Mutations in a minibinder against an MtnX-like phosphatase

The target is an MtnX-like HAD-IB family phosphatase from Eubacteriales.

Target sequence: MAVALKKLDGLDNMVIVSDFDGTITDIDTNDLIYFDFGGEESRKVEKLIIQGKMGVKEGALNHFQRIHLTEERFINHIFQHARIDEGFKEFCRVVKEKGIPFVVVSGGYINTIKAFFKKEGIDDSNIEIYANRLNFTGCRIEIDFIDEDDECETGLGPCGNCKLKRLRELGRKYRNIIFIGDGVTDRCAVGEADVVFAKGALKEYCTLQGIPYIEFSSFHDILDYLLQKL

Starting binder sequence: MTPEARAFLDEKERQIQAAADDGSLTDEELVDALTDLLLDLYESQRDAGVGPSEVRARLIAMIYILLDEIRARAQ

The two are predicted to dock like this:
Amino acid sequence: MAVALKKLDGLDNMVIVSDFDGTITDIDTNDLIYFDFGGEESRKVEKLIIQGKMGVKEGALNHFQRIHLTEERFINHIFQHARIDEGFKEFCRVVKEKGIPFVVVSGGYINTIKAFFKKEGIDDSNIEIYANRLNFTGCRIEIDFIDEDDECETGLGPCGNCKLKRLRELGRKYRNIIFIGDGVTDRCAVGEADVVFAKGALKEYCTLQGIPYIEFSSFHDILDYLLQKL
Amino acid sequence: MTPEARAFLDEKERQIQAAADDGSLTDEELVDALTDLLLDLYESQRDAGVGPSEVRARLIAMIYILLDEIRARAQ
């Protein structure tokens, strides 16, 4: 399955782009919150999203109409149940040392991303992050979406941070894109990347659709790939 | 997951596959059936403290392939 993938010649003029939830973390931290605090009504909303009957952006707004948590409780619950990938910290250290551009593009929330980076002692000064934001007023949660328009080229509805749009923007700046993902929202991005690392549902989707990818288990695998290109 | 919960999920998957094979469900009905199975699996795994699995990943992929096909026909 490696025949269709672009062979990179060194690391010049490239960017590494990664999803966060389920990719850098072991589980989707948004689903964790919605299912643990949103009750039967949030289950119904997630069902509609999966069925293609409601957009991800609309669903997130619906969930936070009923979910009330302080930021501390929100983050602590995530830390109790989700873990960062075992190879990710070393990956970040090496890409920073080598001057390799690294971008996180997430349909989730910068609050969670920043909290994990702080908890794990990851210097993120060189990491560009595109994510939505949660604004906490006591227990009330409001969402600040990074994308203002509601256009969705793939037709399954707006998600608040279009990965297809972000990769196209990065493709105008960098010659080569490595994309790292795990979920079905990542399927929108795979056509815009020169090298795709996939696990989880993205891997299954790519296999079934005949889309070339490199399977990975941890960021150690991705780091091994990069070091072979040096 | 208990053996009883696993047997239940295996039977549901078999029933959905049989209905898909004989054409008794539309693509939209298949999405609905697979979504119900996925959510039942998620709850069972969460209750048991088990993380994501390849079965869950496969169900999600199948659902979105069907959704993409449904969308393509509507254009």

Every structure here is predicted, and every verdict on binding is computed from those structures rather than measured.

The first mutant changes the binder's Leu39 to Lys and Tyr64 to Phe. Its predicted affinity, compared with that of the starting design, is far lower. Leu39, in the second helix, lies against the target's Lys47, whereas lysine finds no steady partner, perhaps because the positive charges repel. In the third helix, Phe64 keeps the tyrosine's contacts with target Val184 and Arg187 but loses Leu156. Either mutation could be responsible, and the starting design remains the current lead.

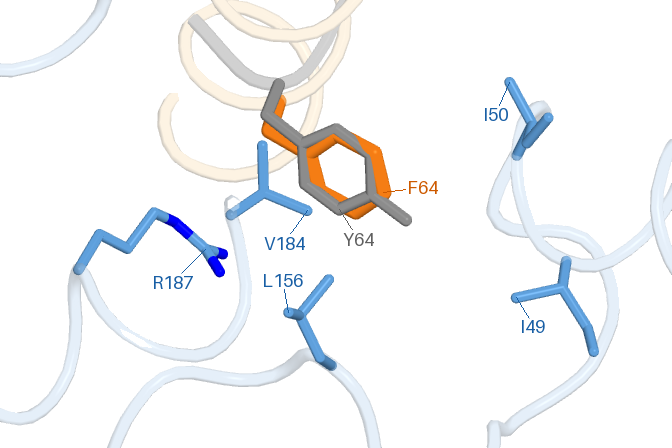
Tyr64 to Phe near target Leu156, Val184 and Arg187, with the old side chain in gray, the new one in orange and target residues in blue. Throughout, dashed lines are the polar contacts of just the one model drawn; the text counts only contacts that most of the models share.

When Thr35 to Ala and Leu38 to Ala go into the binder's second helix, predicted affinity rises. Both original residues touch the target's Ile50, and Thr35 also meets its Gln51. Ala35 keeps only Ile50 and Ala38 has no steady contact, but the binder's Leu39 now reaches Ile50. Smaller side chains may let the helix settle more comfortably against this hydrophobic residue. The mutant becomes the current lead.

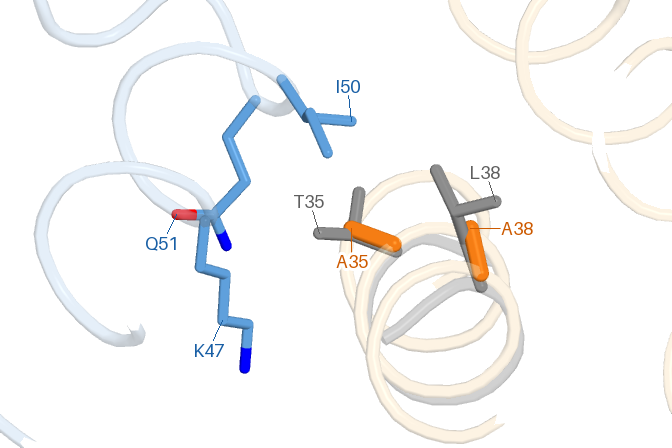
Thr35 to Ala and Leu38 to Ala, with target Lys47, Ile50 and Gln51.

Next to the current lead, a mutant with Asp32 to Tyr, Ala35 to Arg and Glu43 to Asp is predicted to bind far worse. No reliable bound arrangement emerges, so its contacts are unknown. In the lead, Asp32 hydrogen-bonds to target Gln51, Ala35 rests on target Ile50, and Glu43 forms a salt bridge with target Arg43. Added bulk, added positive charge near the target's lysines or a shortened acid could each contribute. All are discarded.

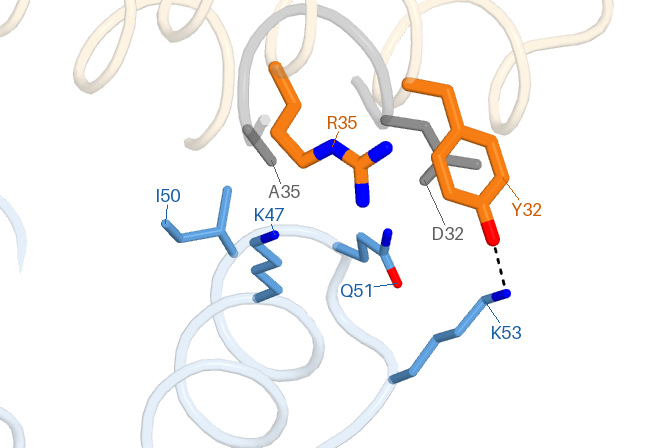
Ala35 to Arg and Asp32 to Tyr, with target Lys47, Ile50, Gln51 and Lys53.

Introduce Asp21 to Asn and Ile60 to Ser, and the result is a predicted improvement in binding. Position 21, in the first helix, has no steady target contact in either form. In the third helix, Ile60 nestles against target Val184 and Ala201, which serine only grazes. Meanwhile the binder's Ala35 picks up target Lys47 and Gln51, and its Ala38 picks up Ile50. The contacts at the mutated sites do not explain the gain, but both mutations are carried forward.

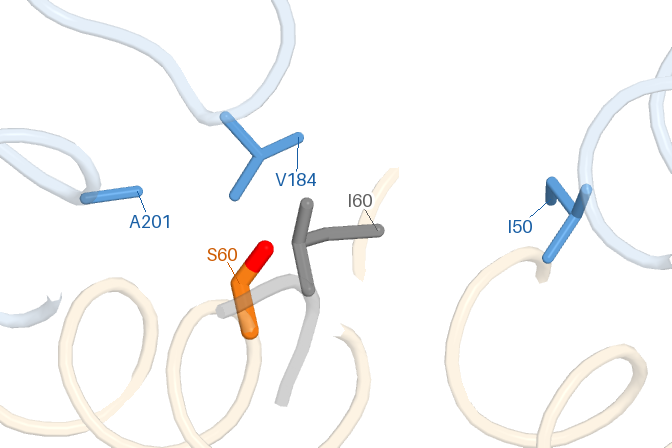
Ile60 to Ser, with target Ile50, Val184 and Ala201.

According to the prediction, Val31 to Asp with Met62 to Glu leaves the binder about as good at holding the target as before. Val31, in the second helix, leans on the target's Gln51, and aspartate adds a hydrogen bond to that residue. Position 62, in the third helix, only brushes target Leu208 as either methionine or glutamate. Gains and losses may cancel, since the binder's Glu28 gives up a salt bridge to target Lys53. The current lead is unchanged.

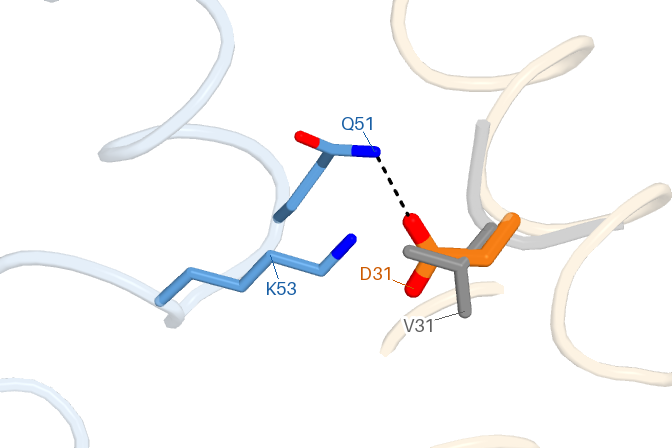
Val31 to Asp, with target Gln51 and Lys53.

With Met62 to Glu alone, the binder's affinity appears lower in the prediction than the current lead's. The glancing contact with target Leu208 persists and other contacts shift both ways, so the cause is unclear. The mutant is set aside, but comparison with the previous one suggests that Asp31 offsets a cost of Glu62.

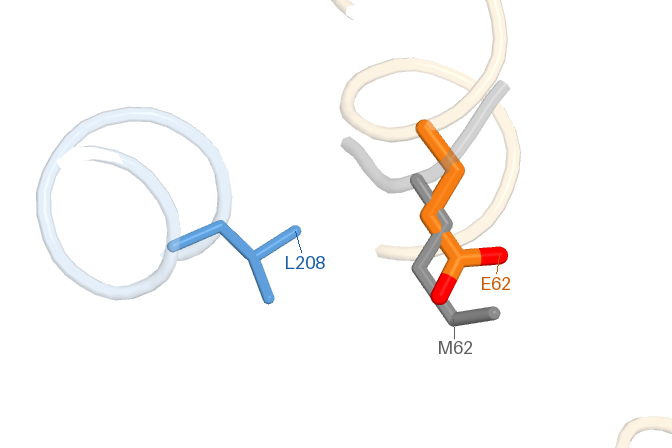
Met62 to Glu, with target Leu208.

When Val31 to Asp and Met62 to Glu are combined with Ser60 to Ile, computed affinity rises. Asp31 again hydrogen-bonds to target Gln51, Glu62 remains peripheral, and isoleucine restores close contact with target Val184 and Ala201. Because the same pair without isoleucine makes little difference, Ile60 accounts for the gain in this background, probably by covering a nonpolar patch. The earlier improvement with serine therefore shows no general preference for a small polar residue. This mutant becomes the current lead.

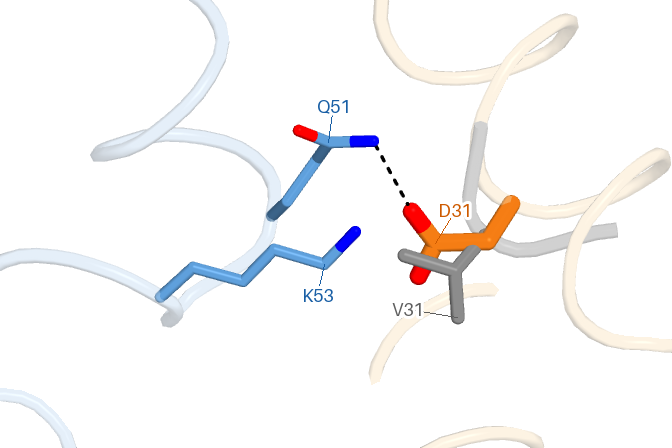
Val31 to Asp, with target Gln51 and Lys53.

Next to that lead, the mutant with Leu39 to Tyr and Ala57 to Glu is expected to bind worse. Leu39 lies among target Phe35, Arg43 and Ile50, while tyrosine keeps Ile50 but trades the others for Glu46 and Lys47. Glu57, in the third helix, meets target Gly200 and Ala201 just as alanine does. The binder's Asp31 loses target Gln51 and its Asp32 loses a salt bridge to Lys47, hinting that the larger ring displaces the second helix, though Glu57 may share the blame. Neither is kept.

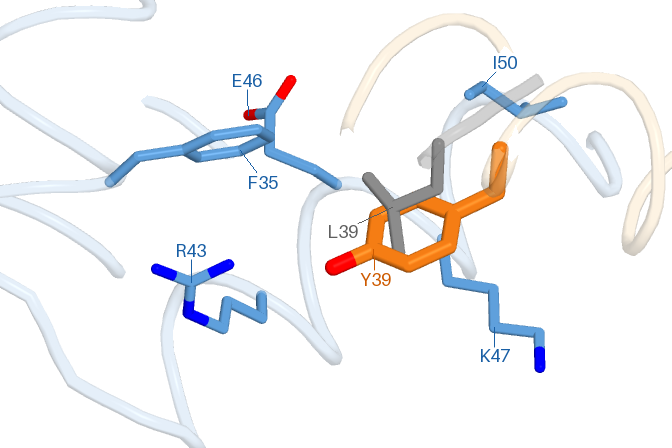
Leu39 to Tyr, with target Phe35, Arg43, Glu46, Lys47 and Ile50.

Introducing Ala35 to Met and Leu39 to Met brings a steep predicted decline in binding. Met35 exchanges the alanine's contact with target Lys47 for Ile50, and Met39 keeps the leucine's partners while adding target Glu46 and Lys47. However, the binder's Asp32 and Asp36 both lose interactions with Lys47. The longer side chains may crowd that lysine away from its acidic partners, so touching more of the target need not help. The lead stands.

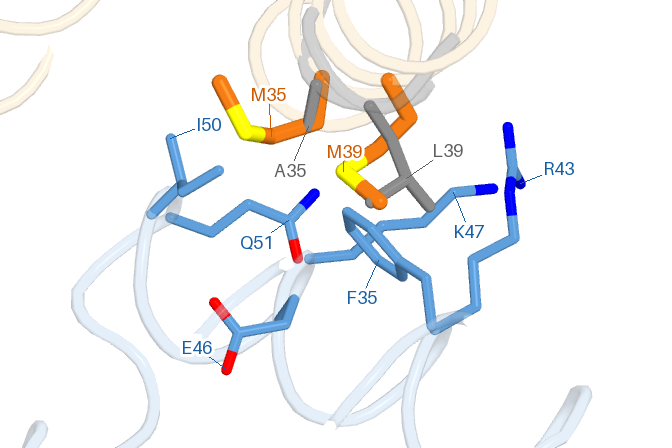
Leu39 to Met and Ala35 to Met, with target Phe35, Arg43, Lys47, Ile50 and Gln51.

According to the prediction, Gln45 to Leu makes the binder better at holding the target. In the loop after the second helix, glutamine touches only target Ile27, whereas leucine also reaches the target's Asp31 and Leu32. As the sole mutation it earns the credit, most likely by burying hydrophobic surface against Ile27 and Leu32. It joins the current lead.

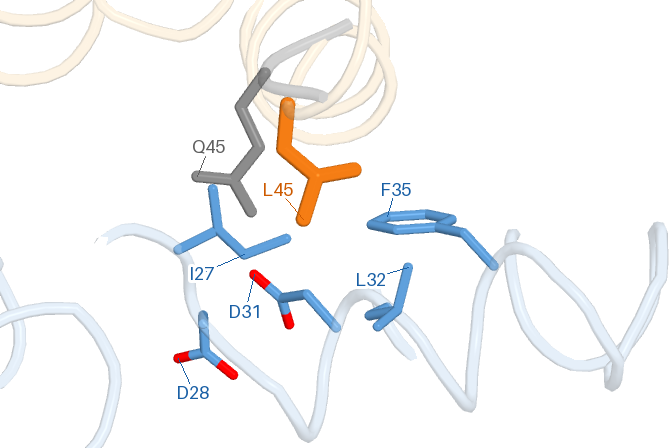
Gln45 to Leu, with target Ile27, Asp31 and Leu32.

For Ala33 to Ile with Tyr42 to Glu, both in the second helix, the modelled affinity is seemingly about the same as the lead's. Position 33 makes no steady target contact either way. Glu42 retains the tyrosine's contacts with target Phe35 and Ile50 but brings a negative charge near the target's Asp31 and Glu46. The contacts do not show why this is tolerated, and the lead is retained.

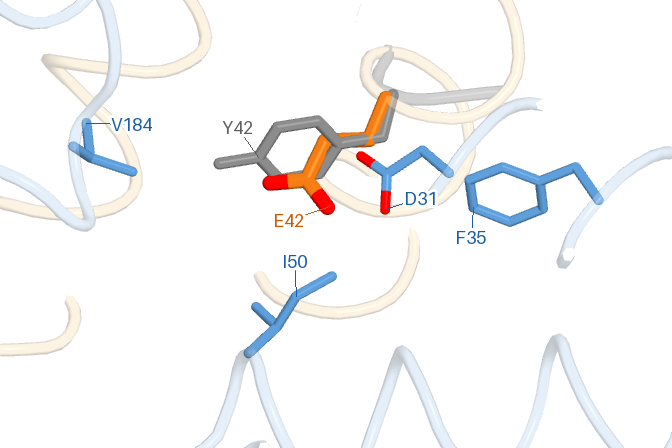
Tyr42 to Glu, with target Asp31, Phe35 and Ile50.

When Leu67 to Val and Arg71 to Gln enter the third helix, predicted affinity falls sharply. Leu67 reaches target Ile50, while the shorter valine meets Gln51 instead. Arg71 lies along target Leu156, and glutamine merely skims the target's Gln51 and Lys53. Although a positive charge near target Arg187 is removed, the lost nonpolar contacts seem to matter more, and the binder's Ile60 also slips off target Val184. Both mutations are dropped.

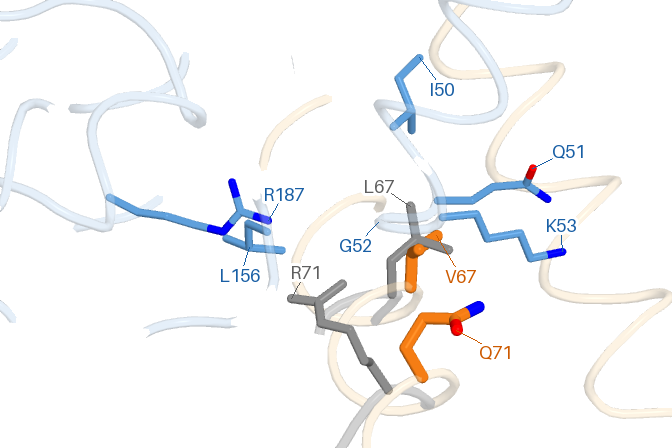
Arg71 to Gln and Leu67 to Val, with target Ile50, Gln51, Lys53, Leu156 and Arg187.

Next to the current lead, a mutant with Asp31 to Thr, Tyr42 to Phe and Ala57 to Phe is predicted to bind about equally well. Thr31 touches target Gln51 without a hydrogen bond, but the binder's Asp32 now supplies one. Phe42 preserves contact with target Phe35 and Ile50, suggesting that the hydroxyl is dispensable, and Phe57 finds only the alanine's partners, target Gly200 and Ala201. The lead stays in place.

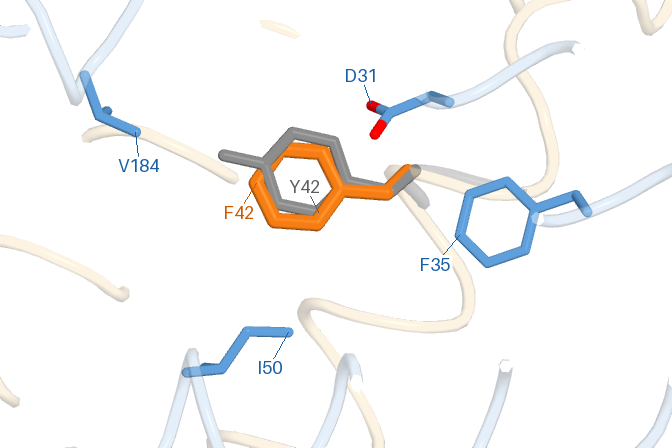
Tyr42 to Phe, with target Asp31, Phe35 and Ile50.

Introduce Leu39 to Pro and Leu45 to Ile, and predicted binding declines greatly. The model cannot place this mutant on the target with confidence. Proline lacks the backbone hydrogen a helix needs and plausibly distorts the stretch where Leu39 meets target Phe35, Arg43, Glu46 and Ile50. Isoleucine's different branching might also fit less well against target Ile27 and Leu32. Neither is adopted.

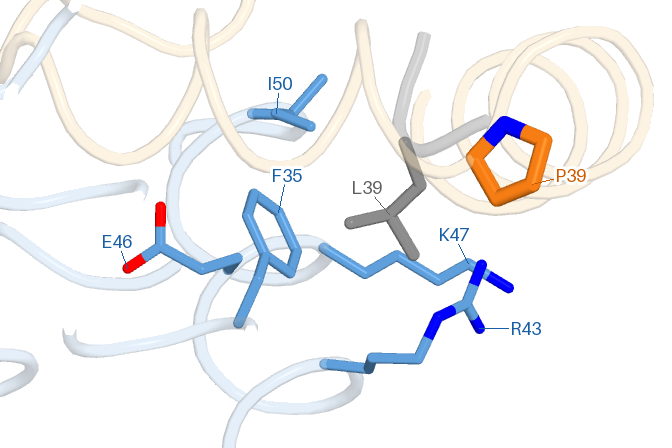
Leu39 to Pro, laid onto the earlier design's pose, with target Phe35, Arg43, Glu46 and Ile50.

According to the prediction, Tyr42 to Glu with Tyr64 to Phe makes the binder worse at holding the target. This time Glu42 loses the tyrosine's contacts with target Phe35 and Ile50 and again sits near the target's Asp31. Phe64 keeps target Ile50 and Val184 but loses Arg187. Since Glu42 is tolerated alongside Ile33, suspicion falls on the missing hydroxyl at position 64, though it is never tested alone. The lead is unchanged.

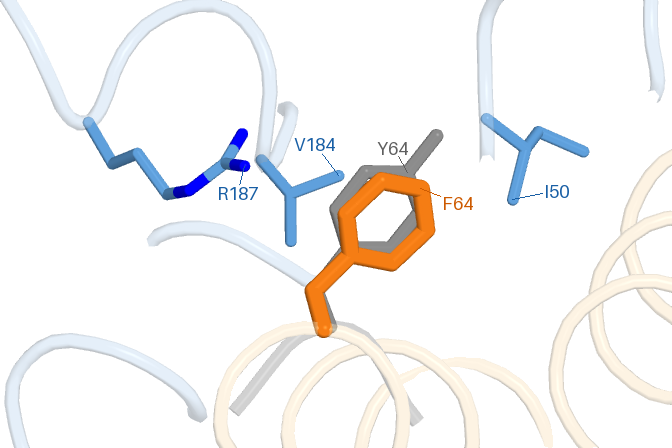
Tyr64 to Phe, with target Ile50, Val184 and Arg187.

The best design overall is thus the mutant that introduces Leu45, which also carries Asn21, Asp31, Ala35, Ala38 and Glu62, with Ile60 restored. It has a confidently modelled interface and is predicted to bind far better than the starting design.

Final binder sequence: MTPEARAFLDEKERQIQAAANDGSLTDEELDDALADLALDLYESLRDAGVGPSEVRARLIAEIYILLDEIRARAQ

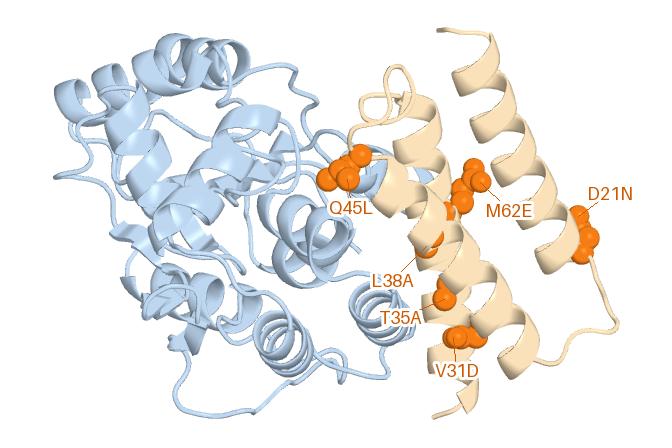
The final complex, with the target in pale blue, the binder in pale orange and side chains that differ from the start as orange spheres.

For this target, the predictions favor well-fitted nonpolar contacts edged by complementary charges. Around the target's Ile50 they favor small residues at binder positions 35 and 38, leucine at 39 and 67, and tyrosine at 64, which also meets target Val184 and Arg187. Leucine at 45 suits target Ile27 and Leu32, the most clearly isolated gain, and isoleucine at 60 suits target Val184 and Ala201 in the later designs.

The favored design also offers a hydrogen bond from Asp31 to target Gln51, and acids to the target's basic residues: Asp32 and Asp36 to Lys47, Asp40 and Glu43 to Arg43, and Asp68 to Arg187. Most of these are not tested individually. Position 42 appears more forgiving. The predictions argue against long side chains at 35, replacing Leu39, removing the hydroxyl at 64, and shortening 67 and 71 together, although each of these warnings rests on mutants with several changes.